# What an antibody Fv needs at the strand face of a Burkholderiales single-stranded DNA-binding protein

The target was a single-stranded DNA-binding protein from Burkholderiales. The site lay mostly on its β-strands, where lysines sat among aromatic and aliphatic side chains, and extended into neighbouring loops.

Target sequence: MIDALISGRLYGVAKRGTGKTGNTYTTAKVKVASGSGETLLCSVIAFDEKAQAALLALDDGDSVALSGSLTPKVYEDKNGATRPSLDLVAHAILTAYHVKHKRQAMTGGGDGN

Starting Fv: VH: QVQLQESGPGLVKPSETLSLTCTVSGFSVSDYEVHWVRQAPGKGLEWLGVILYDEDTYYNTPFTSRLTISVDTSKNQFSLKLSSVTAADTAVYYCARSDDLPLDHWGQGTLVTVSS VL: EIVLTQSPDFQSVTPKEKVTITCRASQSVYPFLHWYQQKPDQSPKLLIKHADELESGIPSRFSGSGSGTDFTLTINSLEAEDAATYYCQQGFFLQWTFGQGTKLEIK

Every structure and outcome here was computed, and none was measured at the bench. Numbering runs sequentially along each chain, not by an antibody scheme. Binder residues are marked VH or VL, and the rest belong to the target.

At the start, VH CDR-H2 gathered around target Y11 and K31, while VL CDR-L1 covered target Y25, T27, I45 and F47. Each variant was built on the best design so far and compared with it.

## The Y11 loop and the strands under VL

With VH Y53T in CDR-H2, the modelled interaction got much stronger. The tyrosine had rested against target Y11 and G12, hydrogen bonding to the G12 backbone and to D60. Threonine gave up G12 and D60, kept the backbone hydrogen bond to Y11 and added another bond to that residue. A short polar side chain may let the loop settle more comfortably there. This change was carried forward.

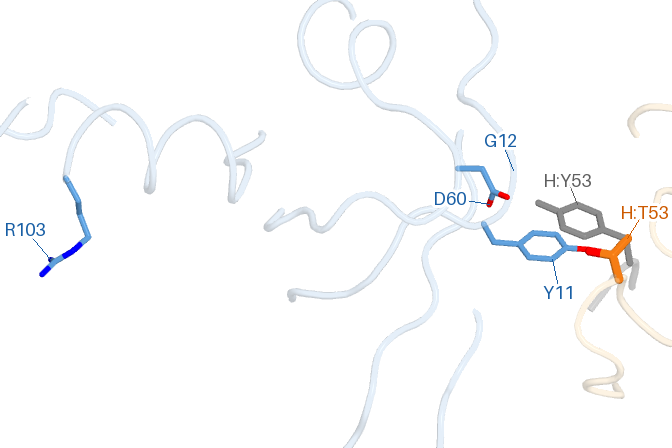
VH Y53T beside target Y11, G12, D60 and R103, with the old side chain gray, the new one orange and target residues blue. Dashes in these pictures mark polar contacts in a single prediction; only those that persist from model to model count as bonds in the text.

VL F93S in CDR-L3 was predicted to weaken binding. Serine exchanged the ring's packing against target S43 and D87 for hydrogen bonds to K73 and D87. The pose shifted and CDR-H2 lost its polar links to target R83, which may have outweighed the local gain. The change was not kept.

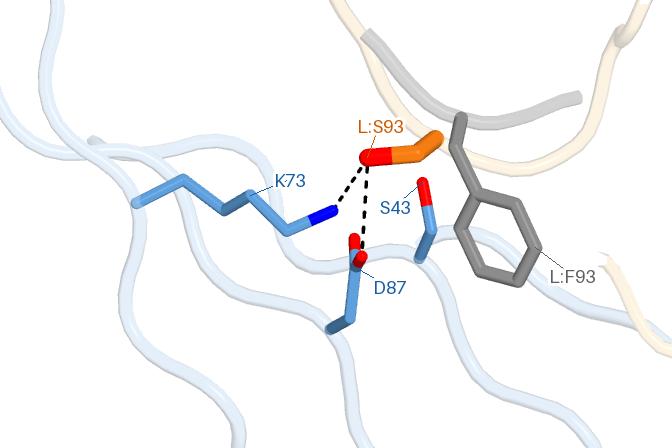
VL F93S with target S43, K73 and D87.

VL P31V in CDR-L1 underperformed in silico by a wide margin. Proline had lain against target Y25, which valine hardly reached. Proline also restricts the backbone, so it may have been shaping the loop as well as supplying a contact.

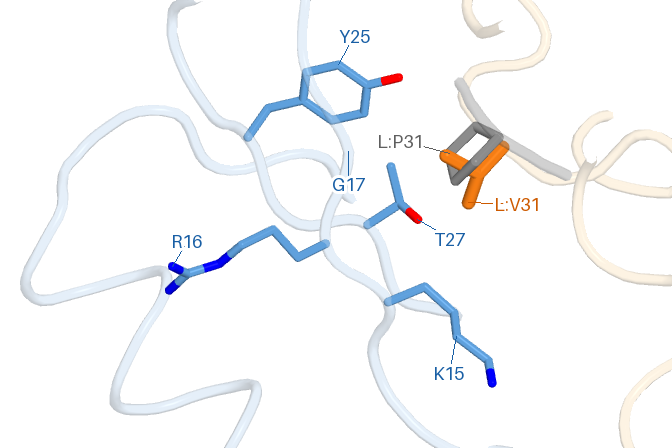
VL P31V near target K15, Y25 and T27, with the old binder laid onto the new pose.

For VH E33D/L52H, in CDR-H1 and CDR-H2, predicted affinity was lower. Aspartate preserved glutamate's contacts with target Y11, and histidine added K31 and L41 to the Y11 contact that leucine had made. The CDR-H2 links to target R83 disappeared, however, and this variant could not separate the effects of its two changes.

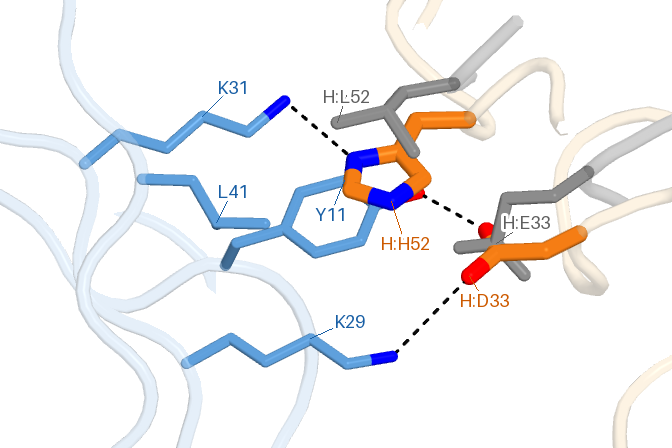
VH E33D/L52H among target Y11, K29, K31 and L41.

VL Y30F/F93K, in CDR-L1 and CDR-L3, made the modelled interaction much weaker. The original rings had covered target I45 and F47, and S43 and D87, respectively. The variant could not be placed reliably, so there were no new contacts to interpret. A lysine near target K73 might be repelled, but that is conjecture.

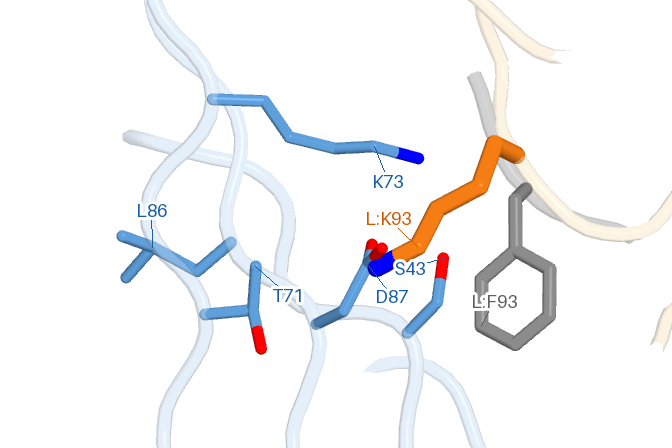
VL F93K near target S43, K73 and D87, with the variant laid onto the earlier design's pose.

VL F32L/F93S, in the same two loops, made the modelled interaction much stronger. Leucine kept only target T27 from phenylalanine's contacts with Y25, T27 and I45, while serine again bonded to K73 and D87. The pose shifted, and VH D99 gained a salt bridge and a backbone hydrogen bond to target K15.

Since serine alone had underperformed in the same background, leucine made the difference, perhaps by giving the Fv room to seat differently. Leucine was never tested alone, so its benefit may depend on the serine. Both changes were carried forward.

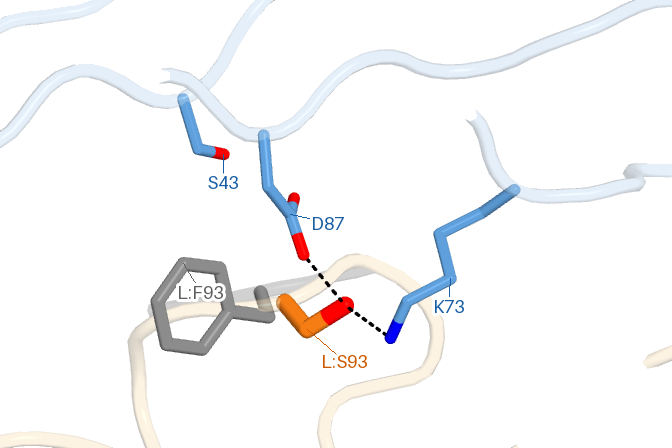
VL F93S, from the paired variant, with target S43, K73 and D87.

## Around L41 and Y75, and the polar edges

VH Y58I in CDR-H2, together with VL S93E, was predicted to weaken binding sharply. Tyrosine had spanned target L41, Y75 and R83, whereas isoleucine only grazed L41. Glutamate formed a salt bridge with target K73 but lost serine's bond to D87. Either the missing ring or an acid placed near D87 could have been costly.

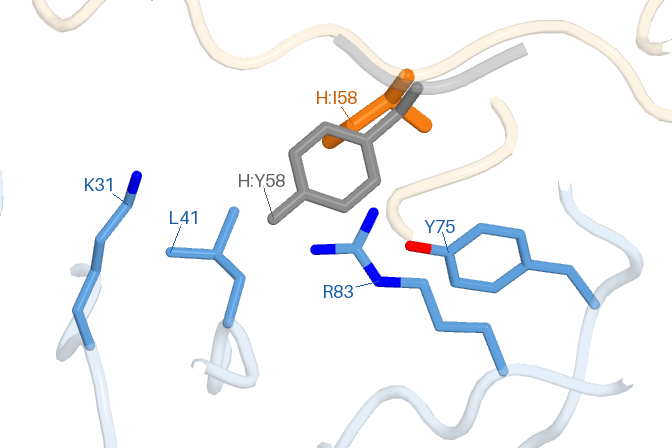
VH Y58I with target K31, L41, Y75 and R83.

VH E33I/Y59M with VL D52Q, spread over CDR-H1, CDR-H2 and CDR-L2, underperformed in silico. Isoleucine could not supply glutamate's hydrogen bond to target Y11, and methionine lost a marginal contact with K78. Glutamine bonded to the target backbone at T18 instead of K20. The lost Y11 bond was a plausible cause, though it was not isolated.

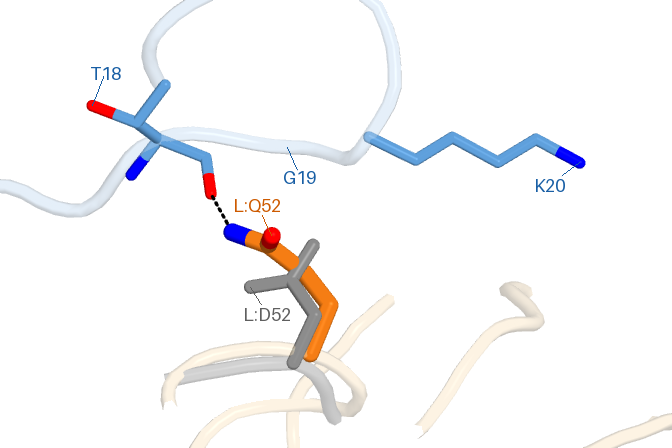
VL D52Q beside target T18, G19 and K20.

VL L94V in CDR-L3 left predicted affinity essentially unchanged. Valine sat against target Y75 and S85 just as leucine had, suggesting some latitude in the size of this hydrophobic side chain. The best design so far retained leucine.

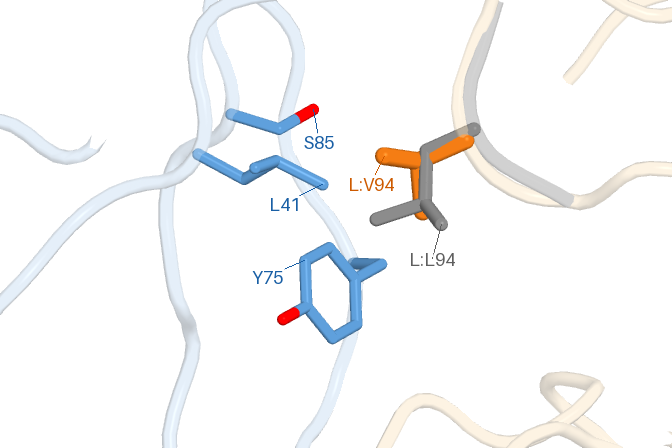
VL L94V with target L41, Y75 and S85.

With VH E33D alone, the modelled interaction got weaker. Aspartate still touched and hydrogen bonded to target Y11, but VH D54 lost its packing there, and the CDR-H3 contacts with target K15, T27 and K29 rearranged. Reaching Y11 with a shorter acid may have pulled the neighbouring loops out of place.

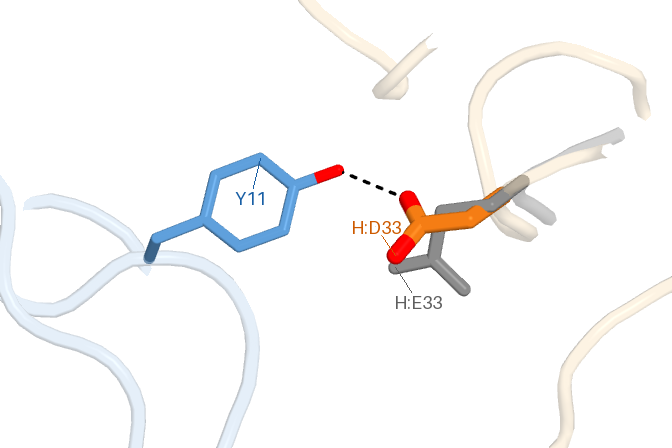
VH E33D next to target Y11.

VL H50V in CDR-L2 lowered predicted affinity. Both side chains only brushed target Y25, so the local contacts did not explain the result. Farther away, packing was lost between VH D54 and target Y11, and between VL W96 and target K29.

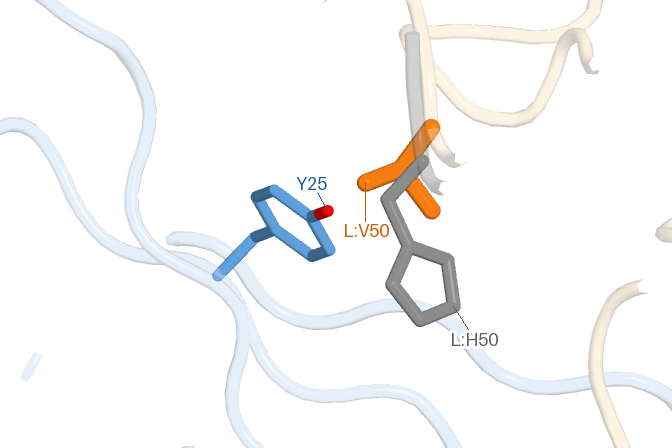
VL H50V next to target Y25.

VH L52D in CDR-H2 was predicted to weaken binding. Aspartate stayed against target Y11 and added a salt bridge to K31. That lysine already had VH D54 and D56 as partners in the starting design, so another acid may have crowded like charges together while removing a useful nonpolar surface.

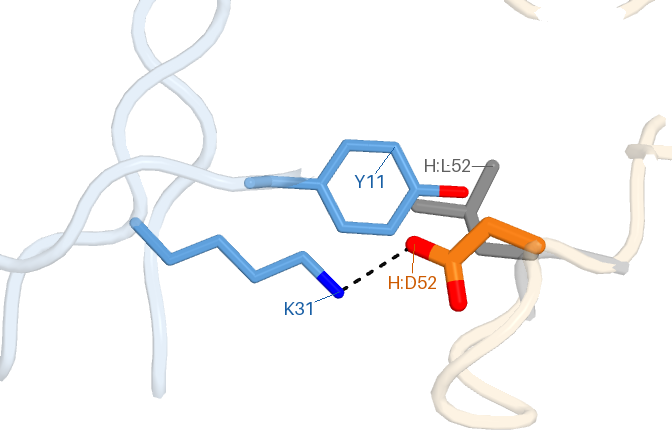
VH L52D with target Y11 and K31.

## The K29 strand and its hydrophobic flanks

VH S98E with VL E53Q/Q95L, in CDR-H3, CDR-L2 and CDR-L3, outperformed the best design so far in silico. None of the old side chains had engaged the target much. Now VH E98 formed a salt bridge with target K29, taking over from VH D100. VL Q53 bonded to the target T18 backbone, and VL L95 lay against target Y75. Each new residue suited its neighbour chemically, but their separate contributions were unresolved. All three were carried forward.

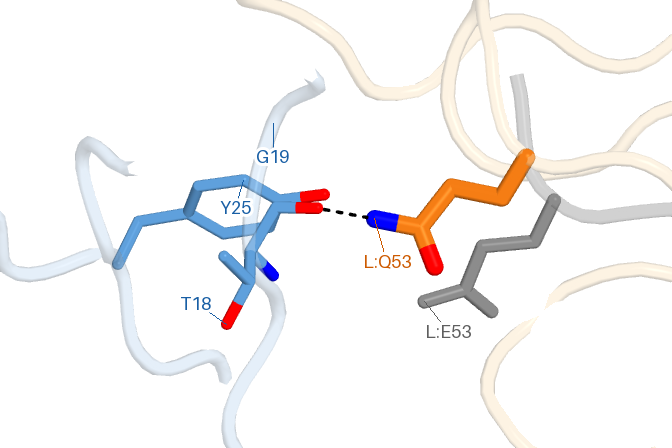
VL E53Q with target T18, G19 and Y25.

For VH Y58H with VL L32Y/D52G, predicted affinity was far lower. Histidine touched target R83 in place of L41 and Y75, and glycine lost the hydrogen bond and packing at K20. Tyrosine added target Y25 to leucine's contacts with T27 and I45, but restored bulk where a smaller residue had helped. Any of these could have contributed.

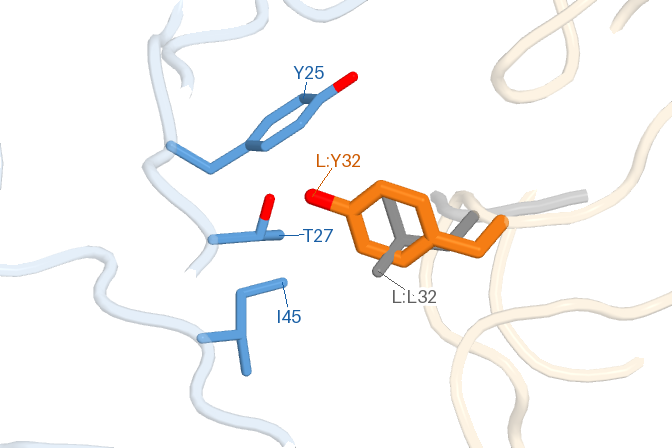
VL L32Y with target Y25, T27 and I45.

VH Y58M alone weakened the modelled interaction. Methionine held on to target L41 but not Y75. This was the cleanest test of the position, and it suggested that a flexible hydrophobic chain could not replace tyrosine's broad ring.

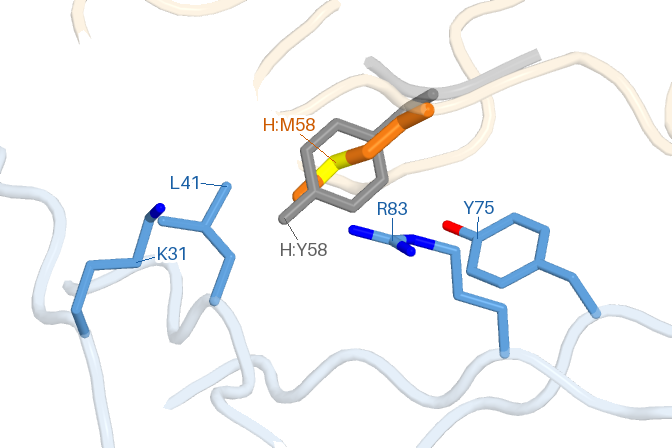
VH Y58M with target K31, L41, Y75 and R83.

VH E98W in CDR-H3 was predicted to weaken binding greatly. The salt bridge to target K29 vanished, and tryptophan made only glancing contact with K15. Both the lost charge and the added bulk probably mattered among these lysines.

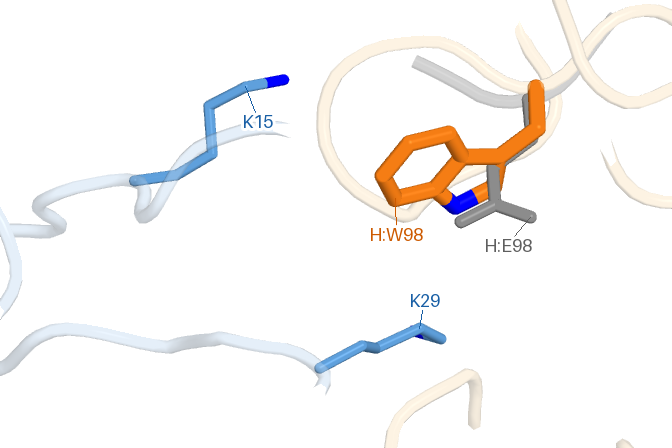
VH E98W with target K15 and K29.

VL Y30V in CDR-L1 underperformed in silico. Valine still met target I45 and F47 but fell short of V89, and VL L94 lost its contacts with target Y75 and S85. The patch seemed to need the longer reach of a ring, and tyrosine stayed.

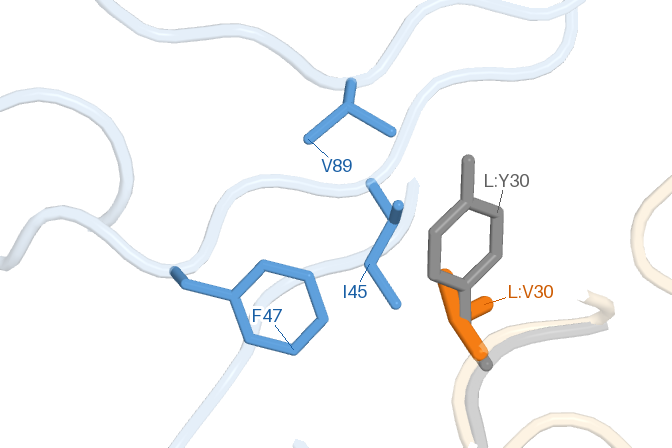
VL Y30V with target I45, F47 and V89.

## The interface as a whole

The best design overall combined VH Y53T/S98E with VL F32L/E53Q/F93S/Q95L. Its interface was modelled with confidence, and its predicted affinity was far higher than that of the starting Fv.

Final Fv: VH: QVQLQESGPGLVKPSETLSLTCTVSGFSVSDYEVHWVRQAPGKGLEWLGVILTDEDTYYNTPFTSRLTISVDTSKNQFSLKLSSVTAADTAVYYCAREDDLPLDHWGQGTLVTVSS VL: EIVLTQSPDFQSVTPKEKVTITCRASQSVYPLLHWYQQKPDQSPKLLIKHADQLESGIPSRFSGSGSGTDFTLTINSLEAEDAATYYCQQGFSLLWTFGQGTKLEIK

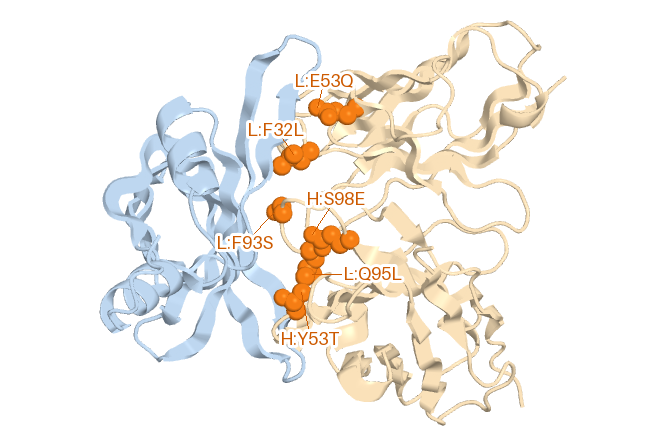
The final complex, with the target pale blue, the binder pale orange and side chains that differ from the start as orange spheres.

Around target Y11, the predictions favor a small polar threonine at VH 53, leucine at VH 52 and the full length of glutamate at VH 33. They favor acids distributed among the target's lysines: VH E98 for K29, VH D99 for K15, and VH D54 and D56 for K31.

For packing, they favor tyrosine at VH 58 across target L41 and Y75, tyrosine at VL 30 over I45, F47 and V89, and proline at VL 31 against Y25. Leucine at VL 32 belongs with serine at VL 93, which bonds to target K73 and D87. VL 94 accepts leucine or valine, while VL H50 and D52 are best retained.

The predictions argue against trimming those two tyrosines, replacing the proline, adding another acid beside target K31 or putting a bulky hydrophobe at VH 98. Charged residues at VL 93 also look risky, although they appeared only alongside other changes. Several variants gained a hydrogen bond or salt bridge and still underperformed in silico, so weigh each new contact against what the rest of the interface gives up.